Side-chain replacements in an antibody Fv against an HTH arsR-type protein

The target is an HTH arsR-type domain-containing protein from Actinomycetota.

Target sequence: MVEATAIEQSTQERIALLQAVADPVRWTVLNLLAEQPRCVCNLQEHVDIAGNLLSYHLKVLREAGLVTSSRRGRWVDYTLADGAPERMAGALPAVPVVPALLAAGAS

Starting Fv, numbered sequentially along each chain: VH: EVQLVQSGAEVKKPGSSVKVSCKASGYISTYKAMHWVRQAPGQGLEWIGEIYPYYGFTNYNQKFKDRATLTVDKSTSTAYMELSSLRSEDTAVYYCARGSPKPSDSYYMGIWGQGTLVTVSS VL: DIQMTQSPSSVSASVGDRVTITCKASQGVSNYLAWYQQKPGKSPKLLIYAADKLDSGVPSRFSDSGSGTDFTLTISSLQPEDFATYFCQQNWDSSITFGGGTKVEIK

Folding the sequences together gives this model.
């Protein structure tokens, strides 16, 4: 395991990552890419927006490090980026979960 | 460093099945494809298909679609290729392979297993 | 499927010779072509990808020229470690295909 300080994202990086997720189209794209790899044409079939708008959203996700593209012959395929689920989970504030019963009775 | 280590040679009878394993050592992305390629003695290379380990998603060469099954056990980082209804012409060395971090195109196979000889004879 | 035809099937050459190997595709593959080297009893090794890019650690005596349907692998000065079989591969289409191979033998 890396040192805790070595893998901790800066507050700015965490906020930028959450901003990249916080969009209905990008949320949909991330869920589609969580199921399977998909070419741009397949994403277009599931996301009913103009192609230039889909390209914009894919760029935002790529620049946030959440998805990667790769060439498969003449097609461009997208997948989740390595470590993207962990980075998304790690971008949330580290607020302890305290059960209501424990919080009411704890000292 | 990534290494792909395959199971040992097998001798099979016509009509039976074979299941070849390919275990990855070191870090590899499970979001990228693992390929299976075979080579009959004295022959060229033939792509069987691919599997994306994280997803379990597969694509097959049409020639093998009815007989080949690609699977992954993510807990052991092991990919499997099963070929059924074996014939003598299925005698070949079977390789698993994948792309290295560069180039990023999933079809440029920079990392190969050592190969598994499958001999089909009566 | 896109058929890949290599020639010659074999060539005998001496250390220091220039060796050329051709690969023809049954339809245009643009620059979506790779070359592999395979020594007896060993796995293939990627040499060239995207038609003209050397893989890491590949000596500069290896090169490719061509695009579309006609490609030529050149070994500018054959070395003892270059005796092997060479395969081309197209990745223009979703079904990968390889050439039949060219065996380079020492005279």
């Amino acid at each position: 395991m890396v040192e805790a300080t070595a893998i901790e994202q800066s507050t700015q990086e965490r906020i930028a990552l959450l901003q990249a997720v916080a969009d209905p189209v990008r949320w949909t794209v991330l869920n589609l890419l969580a199921e399977q790899p998909r070419c741009v044409c397949n994403l277009q079939e599931h996301v009913d927006i103009a192609g230039n708008l889909l390209s914009y959203h894919l760029k935002v996700l790529r620049e946030a490090g959440l998805v990667t593209s790769s060439r498969r012959g003449r097609w461009v395929d997208y997948t989740l980026a390595d470590g993207a689920p962990e980075r998304m989970a790690g971008a949330l504030p580290a607020v302890p979960v305290v059960p209501a019963l424990l919080a009411a009775g704890a000292s | 460093e990534v290494q792909l280590v395959q199971s040992g040679a097998e001798v099979k009878k016509p009509g039976s099945s074979v299941k070849v394993s390919c275990k990855a050592s070191g870090y590899i992305s499970t979001y990228k494809a693992m390929h299976w390629v075979r080579q009959a003695p004295g022959q060229g290379l033939e792509w069987i298909g691919e599997i994306y380990p994280y997803y379990g998603f597969t694509n097959y060469n049409q020639k093998f679609k009815d007989r080949a099954t690609l699977t992954v056990d993510k807990s052991t980082s092991t990919a499997y290729m099963e070929l059924s209804s074996l014939r003598s012409e299925d005698t070949a060395v079977y390789y698993c392979a994948r792309g290295s971090p560069k180039p990023s195109d999933s079809y440029y196979m920079g990392i190969w297993g050592q190969g598994t000889l499958v001999t089909v004879s009566s | 499927d896109i058929q890949m035809t290599q020639s010659p099937s074999s060539v005998s050459a001496s250390v220091g010779d220039r060796v050329t190997i051709t690969c023809k595709a049954s339809q245009g593959v643009s620059n979506y072509l790779a070359w592999y080297q395979q020594k007896p009893g060993k796995s293939p090794k990627l040499l060239i990808y995207a038609a003209d890019k050397l893989d890491s650690g590949v000596p500069s005596r290896f090169s490719d020229s061509g695009s579309g349907t006609d490609f030529t692998l050149t070994i500018s000065s054959l070395q003892p470690e270059d005796f092997a079989t060479y395969f081309c591969q197209q990745n223009w289409d979703s079904s990968i295909t390889f050439g039949g191979g060219t065996k380079v033998e020492i005279k």

All structures and binding outcomes here are computed predictions, not measurements.

As a result of heavy K32Q + light N91G, predicted affinity decreases. Heavy K32 hydrogen-bonds to target T68 and T79, and light N91 pairs its backbone with that of target G73. Glutamine may lack the lysine's reach, and glycine may loosen the loop, but the mutant cannot be placed reliably on the target.

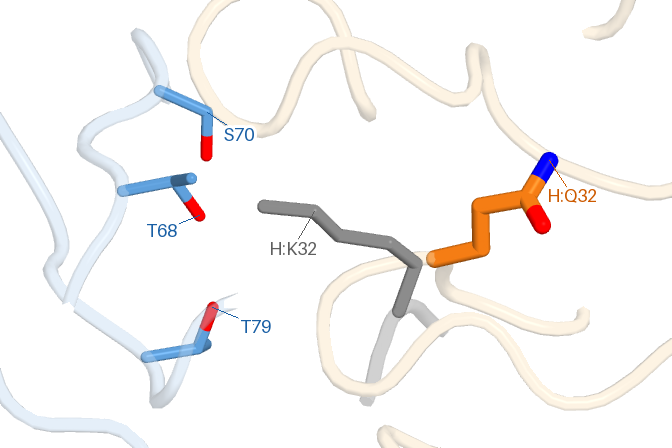
Heavy K32Q overlaid on the starting pose near target T68, S70 and T79, with the old side chain gray, the new one orange and target residues blue. Only one of the repeated predictions is pictured each time, with dashes for its possible hydrogen bonds; a bond that most other predictions lack is treated as absent in the text.

If the binder takes on heavy Y31F + heavy Y52W + light Y32T, its engagement is expected to be impaired. These tyrosines rest, respectively, against target L80, D82 and P85, against P37, and against R71 and G73. Removing a hydroxyl, enlarging one ring and deleting another could each disturb the fit, and the new contacts are uncertain.

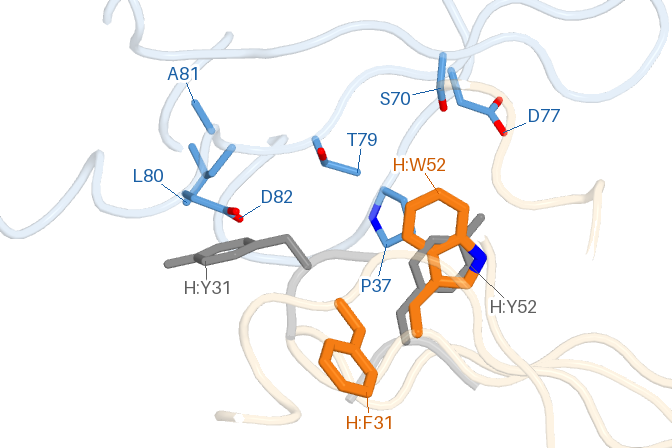
Heavy Y31F and Y52W on the starting pose, with target P37, L80 and D82.

The heavy Y31R + heavy Y55R mutant is predicted to bind worse. Heavy Y55 lies along target A34 to P37 and hydrogen-bonds to the backbone of L33 and L80. A flexible, charged arginine probably imitates that flat ring poorly, although no dependable structure confirms this.

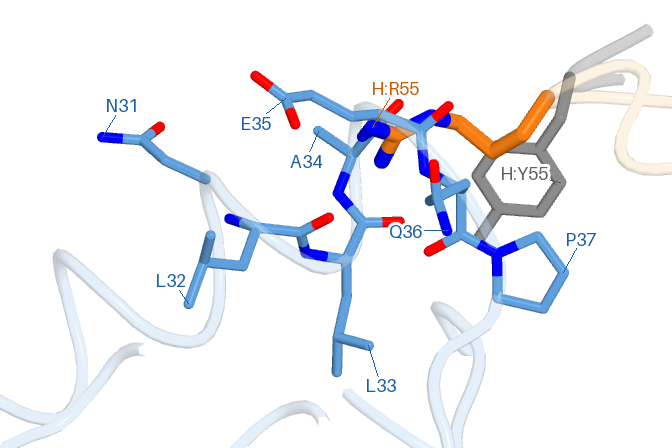
Heavy Y55R on the starting pose, beside target L33 to P37.

The computed outcome of heavy Y31Q + heavy Y54W + heavy F57D is a loss of binding. Heavy Y54 only grazes target A34 and L80, whereas heavy F57 covers target Q36 and P37. The mutant's placement is unclear, but losing the rings at heavy 31 and 57 plausibly costs packing.

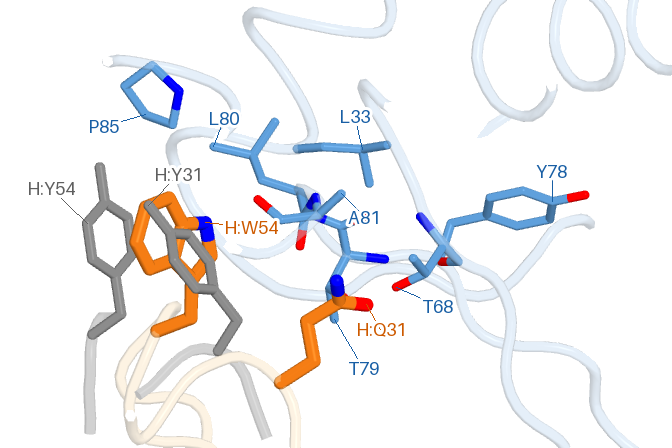
Heavy Y31Q and Y54W on the starting pose, near target L33, L80 and P85.

With heavy F57W + heavy Y107E + light N91L, modelled engagement fades. Heavy Y107 leans on target R72, so glutamate offers a complementary charge at the price of a ring. The other replacements add bulk near target P37 and G73. Without a reliable pose, the cause remains open.

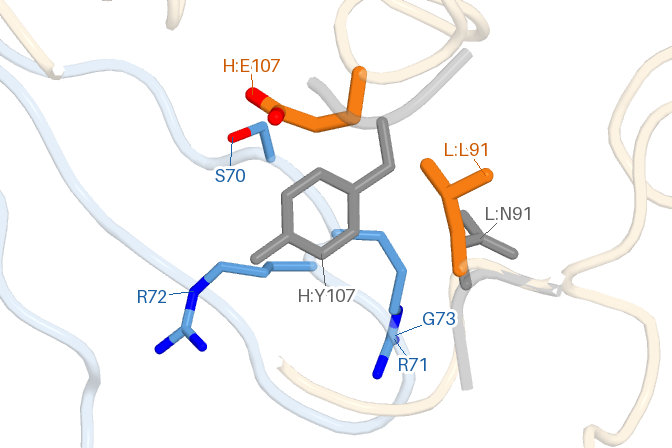
Heavy Y107E and light N91L on the starting pose, along target S70 to G73.

As a result of heavy Y52I + light W92Y, predicted affinity falls. Heavy Y52 meets target P37, while light W92 lies against target R74 and shares a backbone hydrogen bond with it. Proline and arginine both associate well with aromatic faces, so reduced ring surface may matter, though the new geometry is unresolved.

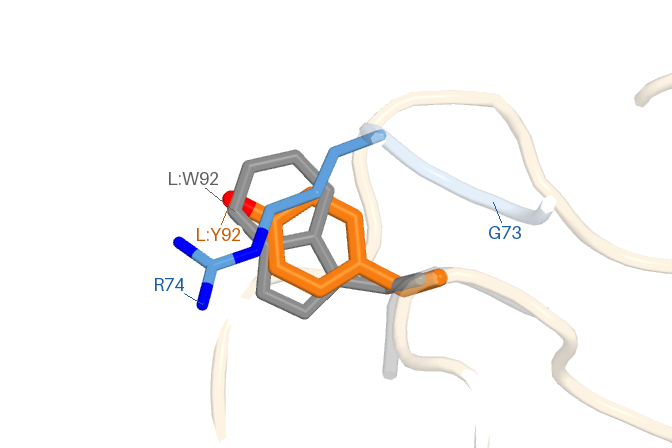
Light W92Y beside target G73 and R74.

If the binder takes on heavy Y54V + heavy F57N + light D93W, binding is expected to suffer. The ring over target Q36 and P37 again disappears, as does the one near A34, and a bulky indole replaces an acid that just brushes target W75. No trustworthy pose emerges, and the starting Fv remains the best design so far.

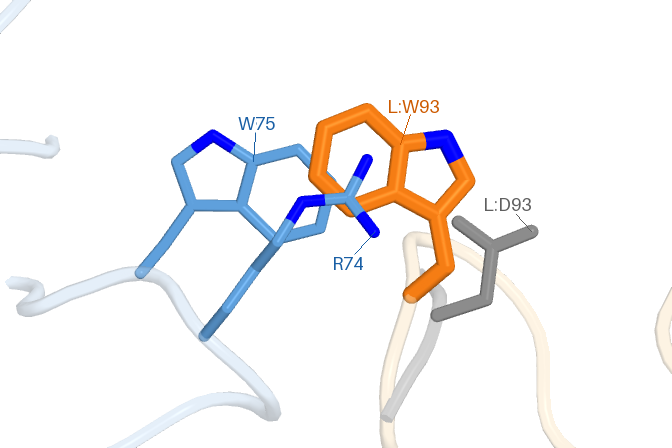
Light D93W on the starting pose, near target R74 and W75.

The heavy F57Y + light S94K mutant is predicted to bind better. Heavy Y57 keeps a ring on target Q36 and P37. Light K94 retains the contact with target W75 and adds a hydrogen bond from its backbone to target R72. Elsewhere, heavy E50 forms a salt bridge with target R72, heavy Y107 hydrogen-bonds to target D77, and light W92 settles against target G73. This richer network may explain the gain, though neither replacement can be credited alone. Both are carried forward.

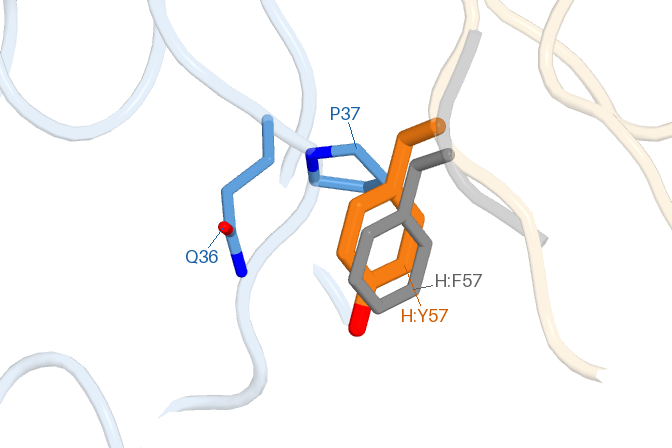
Heavy F57Y with target Q36 and P37.

The computed outcome of heavy P101D + heavy K102N + heavy S104E is a further gain in binding. Of these CDR-H3 residues, only S104 approaches the target, at S70, and none of the new ones makes a lasting contact. Heavy Y27 gains packing against target D82 and heavy Y55 against target L33, while heavy S29 loses its hydrogen bond to target D82. Direct contacts do not explain the result, although a more acidic loop may suit target R71, R72 and R74. All three replacements are kept.

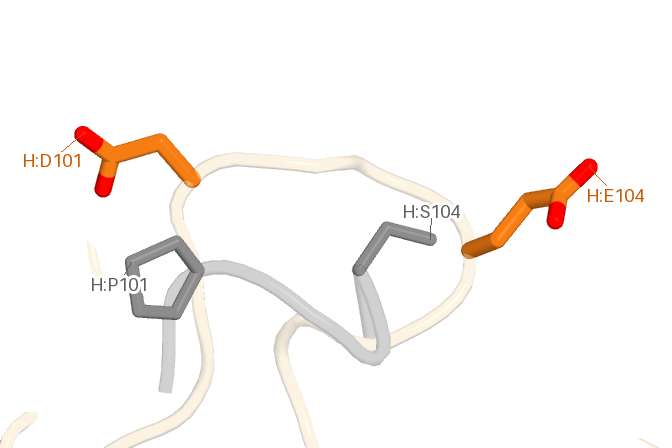
Heavy S104E and P101D, with no target residue close enough to draw.

With heavy Y57F + heavy T58G + heavy E104S, modelled engagement weakens. Phenylalanine still covers target Q36 and P37, and the other two positions make no steady contact before or after. Heavy D105 and S106 gain contacts with target R71, but the salt bridge from heavy E50 to target R72 is lost, along with the hydrogen bond from heavy K32 to target S70 and the packing of heavy Y27 on target D82. The exchange appears unfavorable, and the replacements are dropped.

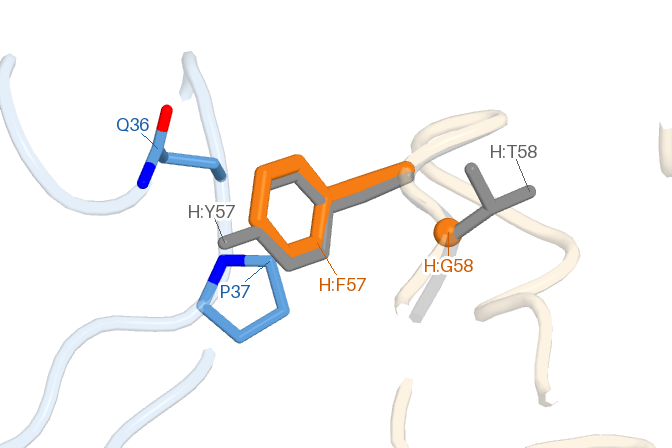
Heavy Y57F and T58G with target Q36 and P37.

As a result of heavy P53L + heavy S106A + light N91A, predicted affinity increases. The alanines give up hydrogen bonds, heavy 106 to target S70 and light 91 to the backbone of target G73, and heavy 53 has no lasting contact in either form. Meanwhile, heavy T30 gains hydrogen bonds to target T79 and the L80 backbone and nestles against L80. Heavy Y31 withdraws from target L80 and D82, and heavy K32 loses its bond to target S70. Removing the proline might let neighboring CDR-H1 reseat, but no mutant isolates that effect. This becomes the best design so far.

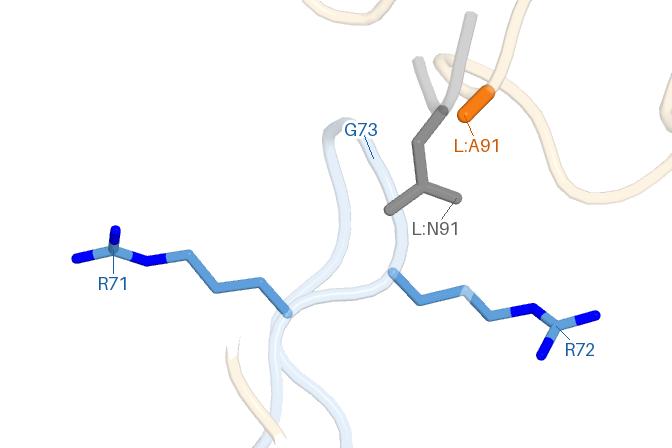
Light N91A near target R71, R72 and G73.

If the binder takes on heavy Y31L + heavy Y55H + heavy Y57I, its engagement is expected to be severely impaired. Heavy L31 gains contact with target S69, S70, D77 and T79, but heavy H55 and I57 each retain only target P37. The bonds from heavy Y55 to the target backbone vanish, as does the hold of heavy T30 on target T79 and L80. Histidine is probably too short to bridge the surfaces that tyrosine spans, and new CDR-H3 packing on target R72 and W75 does not compensate.

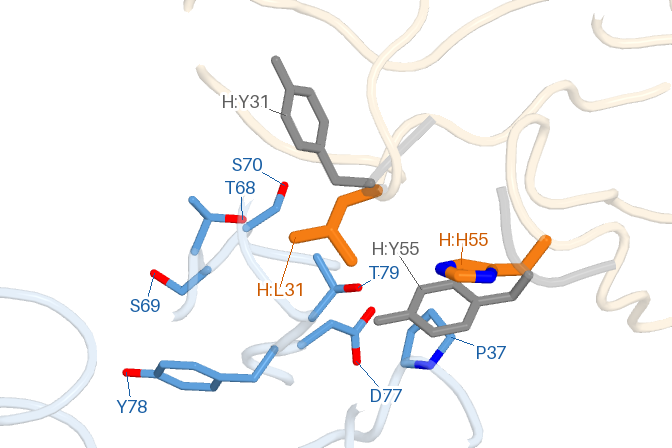
Heavy Y55H and Y31L with target P37, S69, S70, D77 and T79.

The heavy T30R + heavy Y57F + light Y32E mutant is predicted to bind far worse. Heavy R30 forms a salt bridge with target D82 in place of threonine's close network with T79, L80 and D82. Heavy 57 and light 32 keep their contacts, while heavy Y107 shifts its hydrogen bond from target R72 to D77. A long arginine seems a poor substitute for a compact hydroxyl-bearing residue here, though the other replacements may contribute.

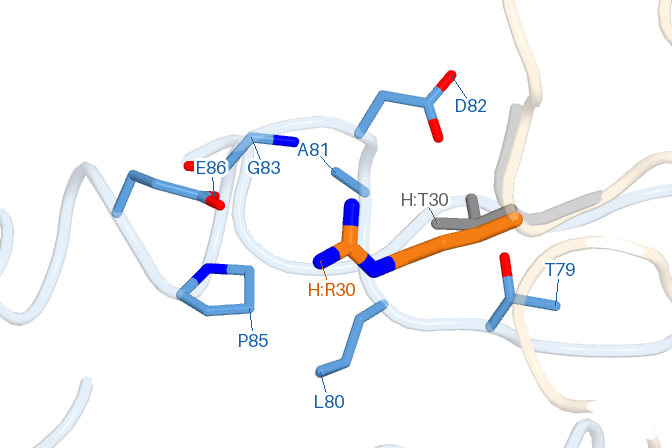
Heavy T30R near target T79, L80 and D82.

The computed outcome of heavy Y57L + heavy P103D is a large loss of binding. Leucine reaches target P37 but not Q36, as isoleucine does, suggesting that a flat ring is needed to cover both. Aspartate loses the proline's faint contact with target S69 and S70. Heavy T30 also loses its bond to target T79 and its packing on L80, while heavy Y31 moves onto target T79.

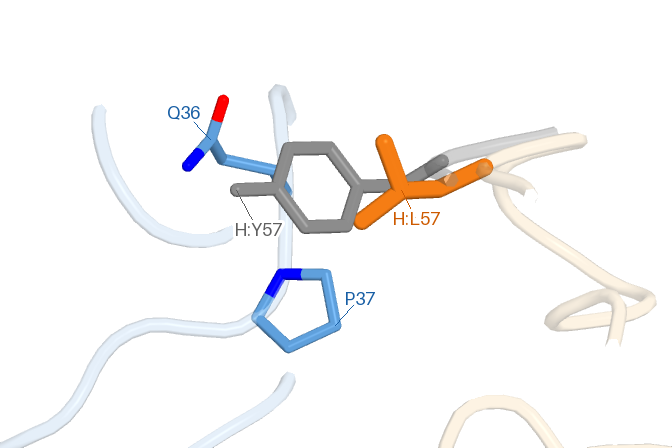
Heavy Y57L with target Q36 and P37.

With heavy T30S + heavy Y31R + heavy Y107V, modelled engagement fades. Serine preserves threonine's hydrogen bonds but no longer presses against target L80, presumably for want of the methyl group. Heavy R31 lies on target T68 and S70, and heavy V107 touches target R72 and G73 without the tyrosine's hydrogen bond to R72. The added contacts, including a bond from heavy S29 to target D82, apparently do not offset these losses.

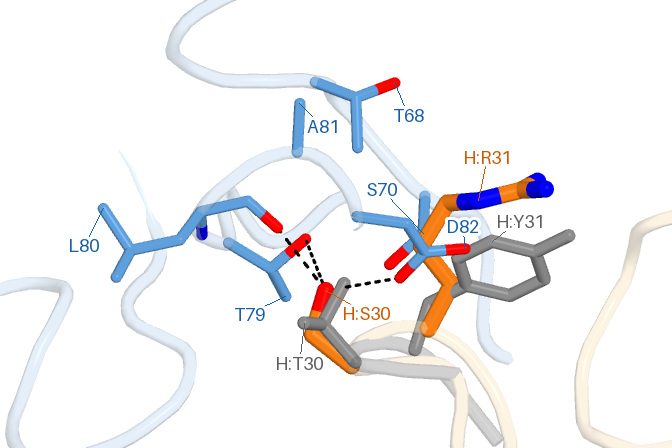
Heavy T30S and Y31R with target T68, S70, T79, L80 and D82.

As a result of heavy P103Y + heavy Y107E, predicted affinity decreases. Heavy Y103 finds no steady partner. Heavy E107 stays against target R72, adding a salt bridge to it and a hydrogen bond to the target G73 backbone. Yet heavy T30 again loses its bond to target T79 and its packing on L80, so an attractive local charge pair may be outweighed by changes elsewhere.

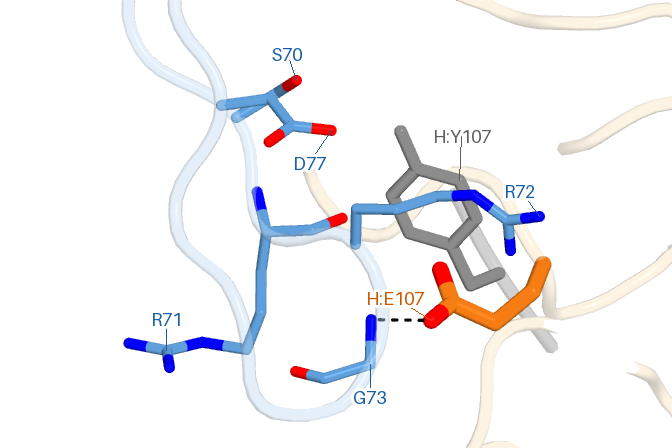
Heavy Y107E near target R72, G73 and D77.

The best design overall carries heavy P53L + F57Y + P101D + K102N + S104E + S106A and light N91A + S94K. It is predicted to bind far better than the starting Fv, and its interface is modelled with moderate confidence.

Final sequence: VH: EVQLVQSGAEVKKPGSSVKVSCKASGYISTYKAMHWVRQAPGQGLEWIGEIYLYYGYTNYNQKFKDRATLTVDKSTSTAYMELSSLRSEDTAVYYCARGSDNPEDAYYMGIWGQGTLVTVSS VL: DIQMTQSPSSVSASVGDRVTITCKASQGVSNYLAWYQQKPGKSPKLLIYAADKLDSGVPSRFSDSGSGTDFTLTISSLQPEDFATYFCQQAWDKSITFGGGTKVEIK

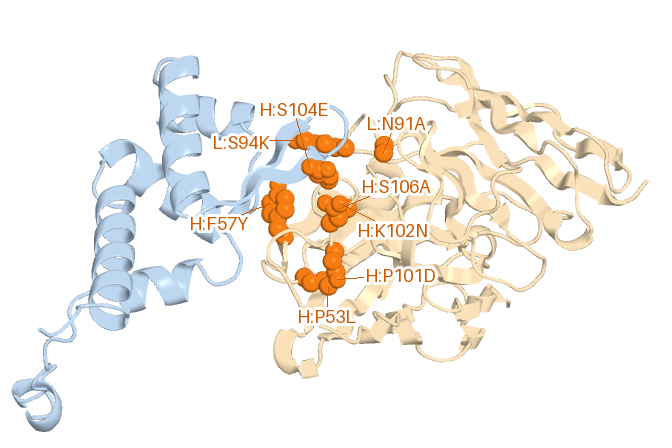
The final complex, with the target pale blue, the binder pale orange and side chains that differ from the start as orange spheres.

Because the replacements come in groups, preferences at single positions are inferences. The predictions favor tyrosines around target Q36 and P37: heavy Y57 covers both, heavy Y55 also bonds to the target backbone at L33 and L80, and heavy Y52 rests on P37 while bonding to target R72 and D77. Beside target T79, L80 and D82, they favor threonine at heavy 30, which combines hydrogen bonding with compact packing.

Along the target's basic turn, they favor a mixture of acids and rings, with heavy E50 and Y107 at target R72, and light D93 and W92 at target R74. Light Y32 and K94 flank these at target G73 and W75, and a more acidic CDR-H3 may help without direct contact. The predictions disfavor mutants that replace the tyrosines at heavy 52, 55, 57 or 107, put an aliphatic residue at heavy 57 in particular, or lift heavy T30 off target L80, even when a new salt bridge comes in return.